# Designing a minibinder against an AAA-type ATPase domain

The target is an ATPase AAA-type core domain-containing protein from Betaproteobacteria, possibly just one domain of it. The binding site is mostly loops, flanked by a few helical residues.

Target sequence: MALNISTPSSPDDFALMPHTRAKLEAVLDGTVKFPGNGVSALLLYGVYGSGKTTMAKLLPGWLETVKTTPVLQSIPVGSIIDSTQPNIDFYSCAQGQNGASLIGQIQSHVMTMSFNPSCLHYVILDEVDNLTAAAHASLKAIMNYTHVVFVLTTNHLNKVDPGVINRSIVLDMNSAPTSAWVSKIKSIYAASGKTPPTDQAIAGVVNAGNGSARTILTDIEITQSIRERQFEDE

The binder has 78 residues and meets the site with two helices.

Starting design: SAAEAQYQQNLREVEQEYERRLAKNRAFFAREGGDSPESKRQLAKVKKVLLAIYEKFLPNAEKIYHILLEQERARAAQ

The predicted pose of the binder on its target:
Amino acid sequence: MALNISTPSSPDDFALMPHTRAKLEAVLDGTVKFPGNGVSALLLYGVYGSGKTTMAKLLPGWLETVKTTPVLQSIPVGSIIDSTQPNIDFYSCAQGQNGASLIGQIQSHVMTMSFNPSCLHYVILDEVDNLTAAAHASLKAIMNYTHVVFVLTTNHLNKVDPGVINRSIVLDMNSAPTSAWVSKIKSIYAASGKTPPTDQAIAGVVNAGNGSARTILTDIEITQSIRERQFEDE
Amino acid sequence: SAAEAQYQQNLREVEQEYERRLAKNRAFFAREGGDSPESKRQLAKVKKVLLAIYEKFLPNAEKIYHILLEQERARAAQ
Repeated sequence: MALNISTPSSPDDFALMPHTRAKLEAVLDGTVKFPGNGVSALLLYGVYGSGKTTMAKLLPGWLETVKTTPVLQSIPVGSIIDSTQPNIDFYSCAQGQNGASLIGQIQSHVMTMSFNPSCLHYVILDEVDNLTAAAHASLKAIMNYTHVVFVLTTNHLNKVDPGVINRSIVLDMNSAPTSAWVSKIKSIYAASGKTPPTDQAIAGVVNAGNGSARTILTDIEITQSIRERQFEDE
Repeated sequence: SAAEAQYQQNLREVEQEYERRLAKNRAFFAREGGDSPESKRQLAKVKKVLLAIYEKFLPNAEKIYHILLEQERARAAQ
């Protein structure tokens, strides 16, 4: 039977460069005040398939949890305080929705109340480098709001407006070391109750994937499926 | 003004959200324990937490109001 690869749900489910992991952990453990000091965004930079959109969709939940845990500790079991989830708006900036009118829609929306305990609006802009120059200018203005957290993704950091970058903590999702990948893949095997290949064999698959989490995990699963078919045919 | 109208709408929504959550919790504890002393005690704890949360909502509504006022002043100066 093939490996059972679950959808990522925690920061440990991502293979990251040590510097990027340290930045992410500092934000999530509260060591770095975020948002704060003119910084209102997390900007996820990485190649296609690196997991940046997946992490972008998870970040609001992780941030809301950190910001509200003390308030929620005293809530009676089974009570219905249904604002524990973040207020999230997701926008794909690819194809047709990349102009100043999109930013105007976001601006109007964030002038209403957010009823999660943090009082924050979370706005995800996927592929933010596709915004027009006018949209980038408008985005910089709303990034000055202190009640809005932006989560931005890009394949092309050099195409993102420098003012947007300056208002962001950049999380580079490329170049996770082979050892971080080997560790992640071995924990997938352990969770599946299967014996992993050697670290050297895993490293070979990792290196062939060229930083794409999608490619690496797919190739691992295919490799294991082929091994299992050979045993069944014997 | 438009800023004042949005601010008053936001304040109404804060109060409506408080009442909605309180009503949901009253219904929940009525189903689970009726009018028992334990159910009443749990509802009082929920009410205290809800009030604490709404004390956080009011500064946020005011922050939004000041942003809207700044936008109105900028448009008037053009």

All structures and outcomes here are computed; none is measured. Each variant is made from, and compared with, the best design so far, called the working design.

## Both helices against the target's loops

In which direction does K45->D/V46->W move predicted binding?

Result: Neither up nor down. Both helix 2 residues originally rest on target P76. D45 makes no lasting contact, while the bulky W46 finds target I80. Binder Q42 also leaves P76, and binder L50 leaves target I81. The new packing may offset these losses. The starting design remains the working design.

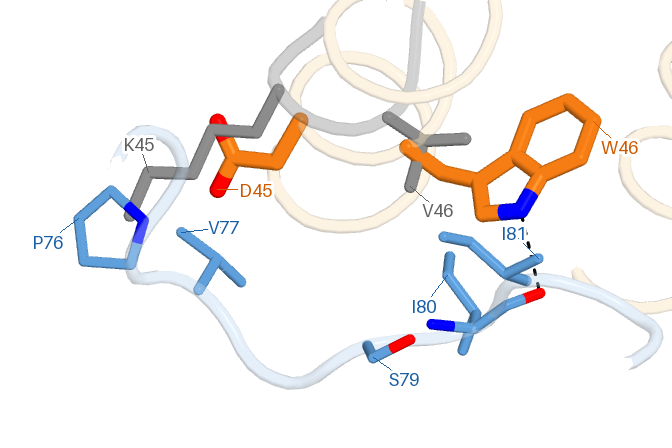
K45->D/V46->W near target P76, I80 and I81, with old side chains gray, new ones orange and target residues blue. Only one of the repeated predictions is pictured each time, with dashes for its possible hydrogen bonds; some don't hold up in repeat predictions, and the text doesn't count them.

Does Q6->F/E13->M impair binding?

Result: Yes, predicted binding weakens, and the pair is dropped. On helix 1, F6 packs on target M111, which Q6 only grazes, and M13 keeps E13's contact with target F115. Helix 2 gains contacts with target P117 and C119, but binder N10 loses its hydrogen bond to the M111 backbone. That bond may matter more than the added packing.

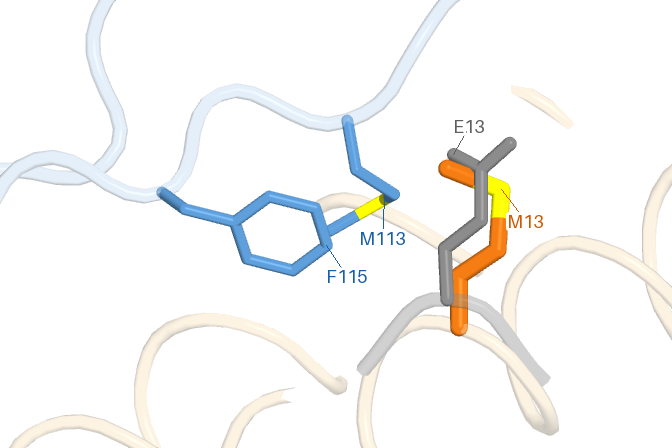
E13->M beside target M113 and F115.

Would F57->Y bind better or worse than the working design?

Result: About the same in the prediction, so F57 stays. Its ring, midway along helix 2, lies against target F115 and C119. Tyrosine preserves both contacts, reaches target M113 and hydrogen-bonds to the F115 backbone. Burying a hydroxyl means stripping away its water, which may cancel the benefit.

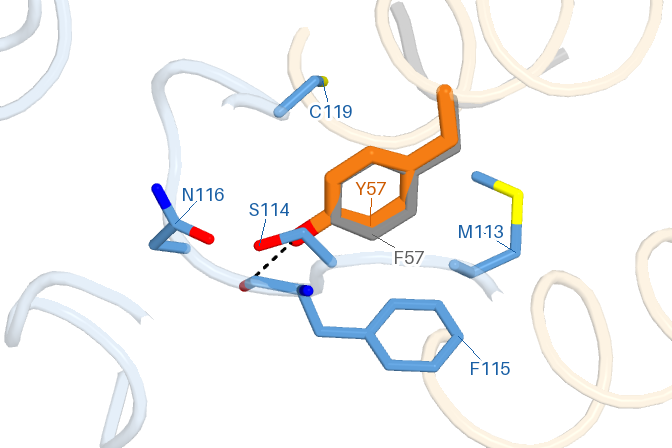
F57->Y among target M113, F115 and C119.

## The later turns of helix 2 and their neighbours

Which way does R21->D/I64->W shift predicted binding?

Result: Sharply downward, and the pair is discarded. In the working design, binder R21 hydrogen-bonds to the target's F115 backbone, and binder I64 nestles against target M111 and H147. The variant has no reliable modelled pose, so its contacts are unknown. Aspartate cannot donate arginine's hydrogen bond and tryptophan may be too large, but neither mutation is tested alone.

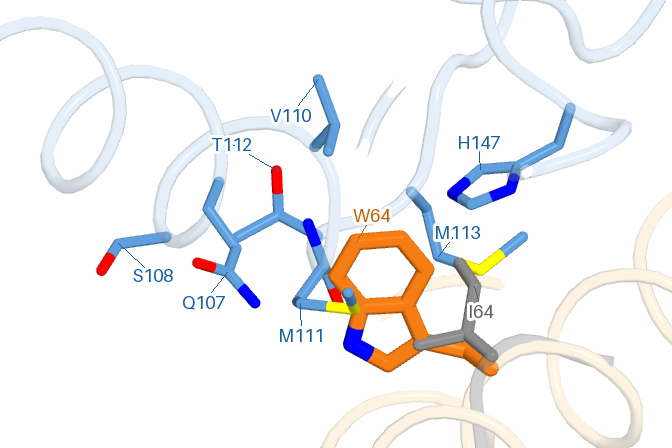
I64->W near target M111 and H147, with the variant laid onto the earlier design's pose.

Is binding impaired by K56->Q?

Result: No, predicted binding is left intact. Binder K56 only brushes target V71, P117 and C119, and glutamine brushes P117 and C119. The positive charge seems to contribute little in this setting. The working design keeps K56.

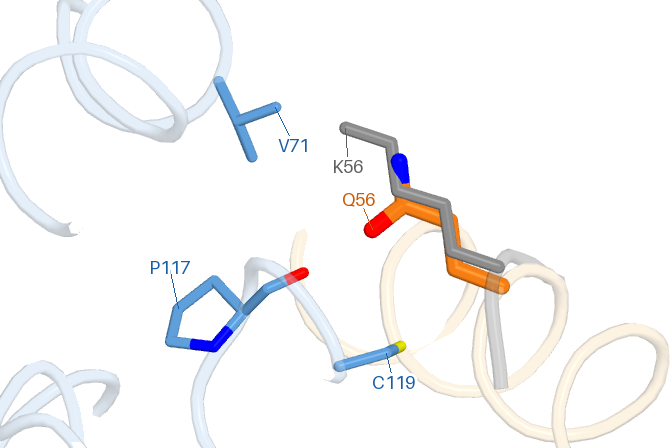
K56->Q near target V71, P117 and C119.

Is A61->D/I64->M expected to bind better or worse?

Result: Far worse, and it is set aside. Binder A61 sits against target M113, next to where I64 meets M111 and H147. The variant cannot be placed on the target with confidence. Aspartate may put a charge against a greasy surface, or flexible methionine may fit less well than branched isoleucine.

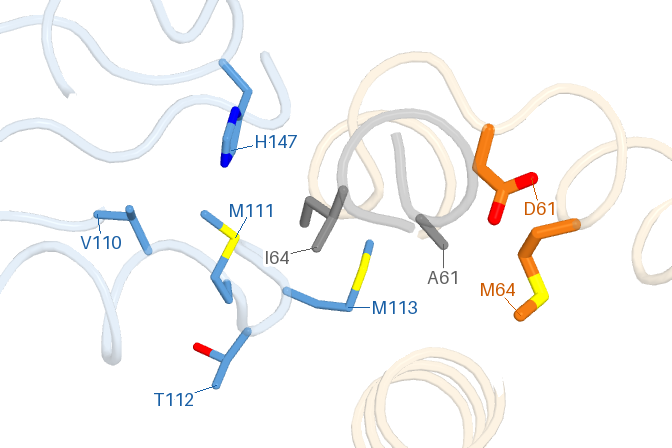
A61->D/I64->M near target M111, M113 and H147, with the variant laid onto the earlier design's pose.

What is the direction of any predicted change with V49->I/I67->H?

Result: Essentially none, so neither mutation is kept. Binder I49 adds target P76 to valine's contact with I75. H67 retains isoleucine's packing on target M111 and Y145 and hydrogen-bonds to the T146 backbone. However, binder K63 loses its own bond to T146, and other contacts shift too, suggesting an even trade.

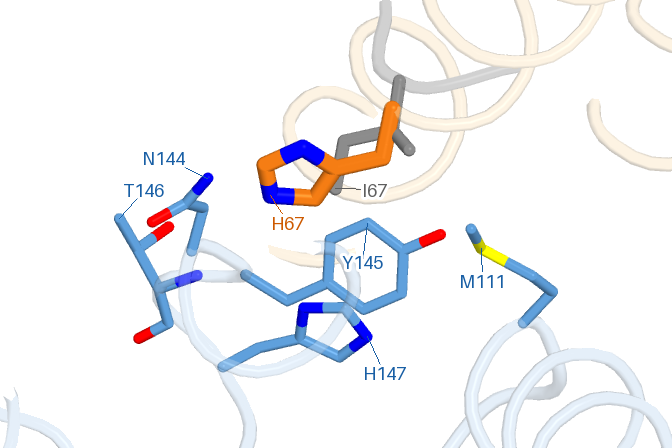
I67->H beside target M111, Y145 and T146.

## Helix 1 and the two ends of helix 2

Does E13->A/E17->R harm binding?

Result: No, computed binding holds level. Binder E17 lies near the like-charged target D82, and arginine turns that repulsion into a salt bridge. Both new residues still touch target F115, but binder R21 loses its hydrogen bond to that residue's backbone, perhaps cancelling the gain. The working design is unchanged.

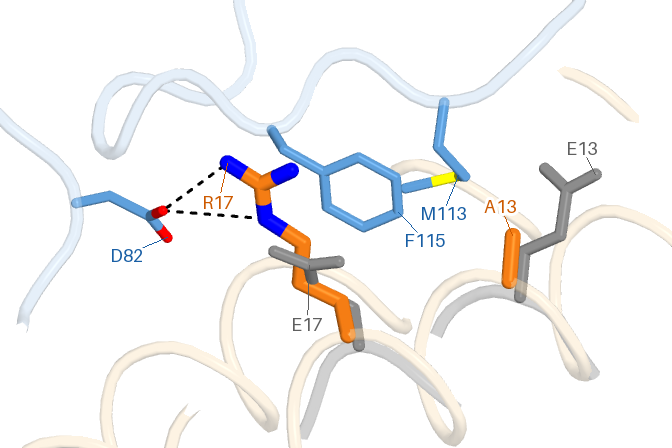
E13->A/E17->R near target D82 and F115.

Would V49->I alone bind better or worse?

Result: Neither, according to the prediction, and V49 stays. Either side chain packs on target I75, so the extra carbon appears to fit without adding anything useful.

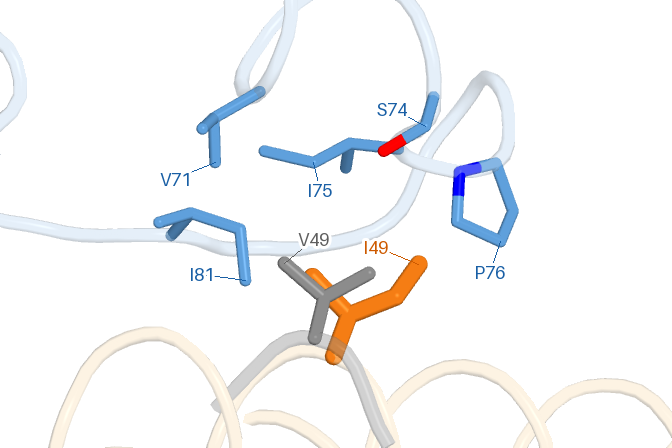
V49->I near target I75, P76 and I81.

Where does N10->V/V46->R take predicted binding?

Result: Steeply downward, so it is not adopted. Binder V10 still touches target M113, but its side chain cannot make asparagine's hydrogen bond to the M111 backbone. Position 46 moves from target P76 to I81, and binder N25 loses its packing and backbone bond at target I80.

The N10 bond also disappears in Q6->F/E13->M, which hints at its importance. Arginine's charge could contribute as well, since bulk at 46 is tolerated in the tryptophan variant.

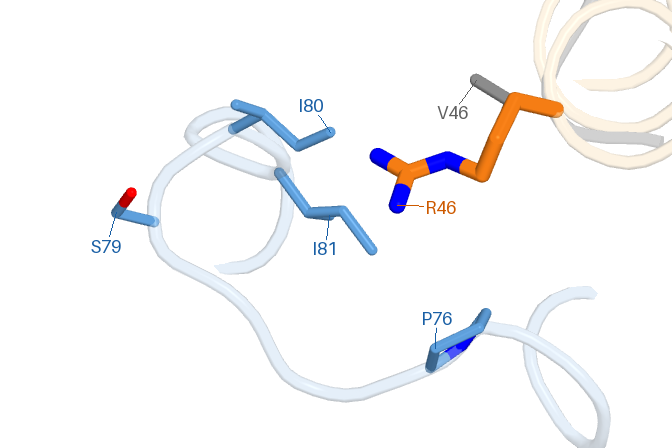
V46->R near target P76, I80 and I81.

Does L68->P impair binding?

Result: Yes, predicted binding is severely impaired, and L68 stays. Leucine packs on target M111, whereas proline has no stable contact. Proline also lacks the backbone NH that a helix needs. Distortion of helix 2 could explain why distant binder residues K45 and L50 release target P76 and I81.

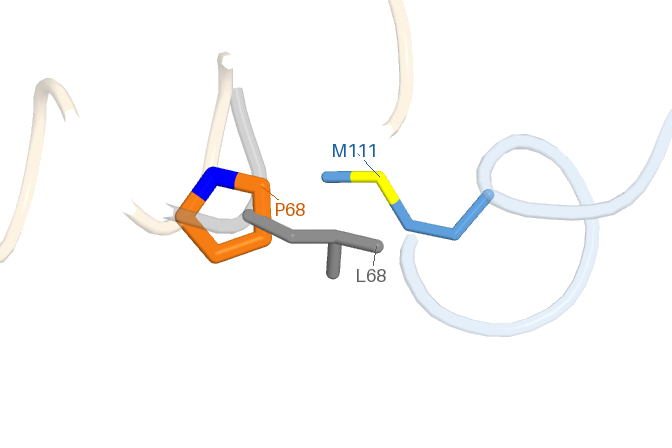
L68->P beside target M111.

Is Q42->E/K45->V predicted to bind better or worse?

Result: About the same, and it is not carried forward. Binder V45 takes over lysine's packing on target P76, while E42 only skims the proline that Q42 rests on. This end of helix 2 seems permissive.

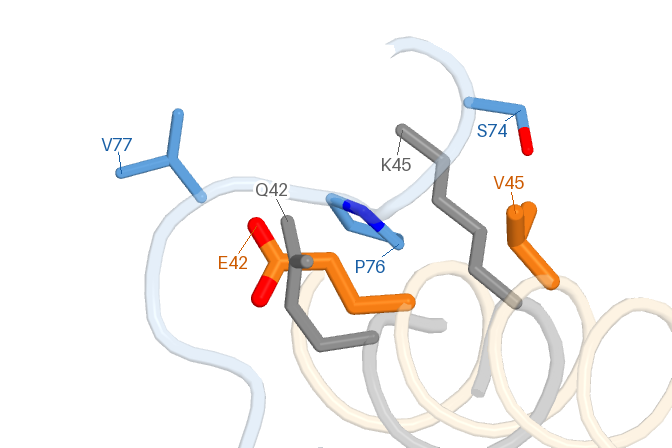
Q42->E/K45->V near target S74, P76 and V77.

## The middle of helix 2 and the helix beside it

In which direction does I53->L move predicted binding?

Result: Upward, and this becomes the working design. Binder I53 packs on target V71, while leucine packs on target P117. Nearby, binder K56 now hydrogen-bonds to the P117 backbone and packs on target C119. Leucine is the same size but branches farther from the backbone, which may let the helix settle against this loop.

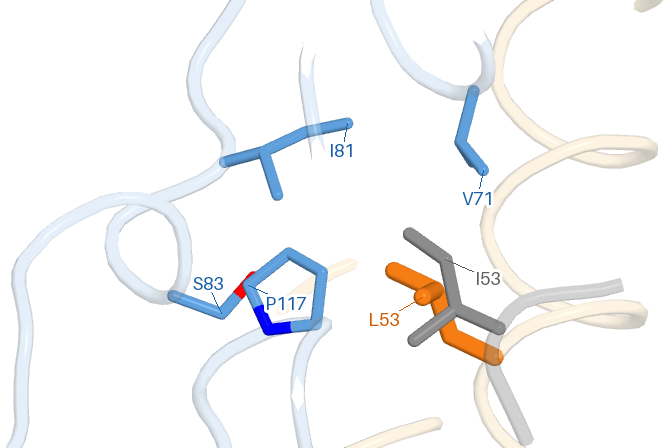
I53->L among target V71, I81 and P117.

Is binding impaired by F28->Q/I64->W?

Result: Yes, predicted binding falls drastically, and the pair is rejected. Binder F28 covers target G78 and S79, and I64 contacts target M111 and H147. No trustworthy pose emerges for the variant. Every variant replacing I64 fares this way, suggesting a tight fit there, although each carries another mutation. Here, losing the aromatic ring could also matter.

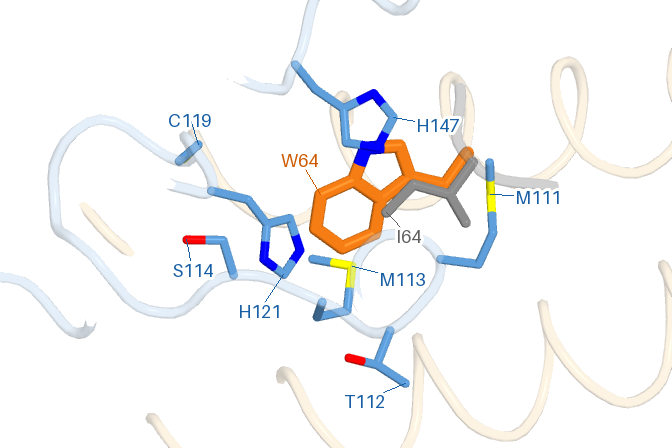
I64->W near target M111, M113 and H147.

Would E13->D/N60->Q bind better or worse than the working design?

Result: Better in the prediction, and both mutations are kept. The shorter D13 still touches target F115. The longer Q60 keeps asparagine's contact with target C119 and also reaches M113. Binder F57 gains M113 and binder N10 gains target T112, while binder A61 leaves M113 and binder K24 loses its salt bridge to target D82. Rearranged packing around M113 is a plausible cause, but neither mutation can be credited alone.

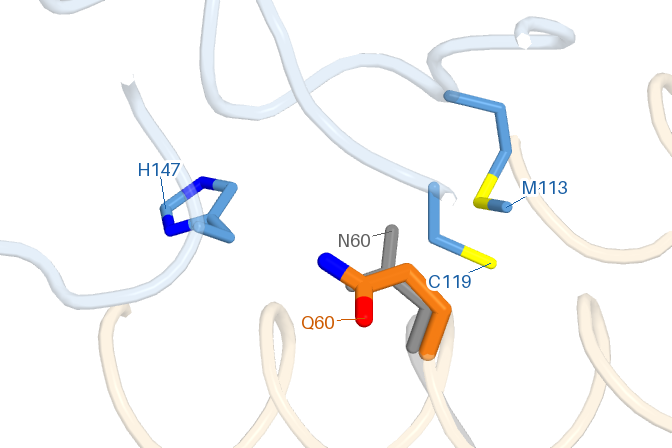
N60->Q beside target M113, C119 and H147.

## The complete interface

The best design carries E13->D/I53->L/N60->Q. It is predicted to bind far better than the starting design, with a confidently modelled interface.

Final design: SAAEAQYQQNLRDVEQEYERRLAKNRAFFAREGGDSPESKRQLAKVKKVLLALYEKFLPQAEKIYHILLEQERARAAQ

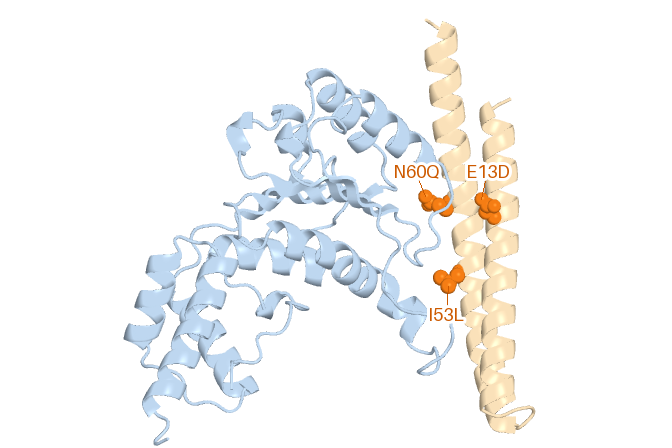
The whole final complex, with the target pale blue, the binder pale orange and side chains that differ from the start as orange spheres.

The predictions favor nonpolar packing on target M111, M113 and F115, supplied by binder V14, F57, I64 and L68. They favor leucine at binder position 53 against target P117, and glutamine at 60, tested only with D13, against target M113 and C119. Binder F28, V49 and L50 provide aromatic and aliphatic cover for the loop from target I75 to I81.

Polar side chains at binder positions 10, 21, 25 and 56 hydrogen-bond to the target's backbone, with N10 appearing especially worth preserving. Positions 42, 45, 49 and 67 tolerate the substitutions tried, and extra hydrogen bonds or salt bridges do not guarantee a predicted gain.

The predictions argue against proline at binder position 68. Less certainly, because these mutations come in pairs, they also disfavor replacing I64, N10 or F28, or placing aspartate at 21 or 61 or arginine at 46.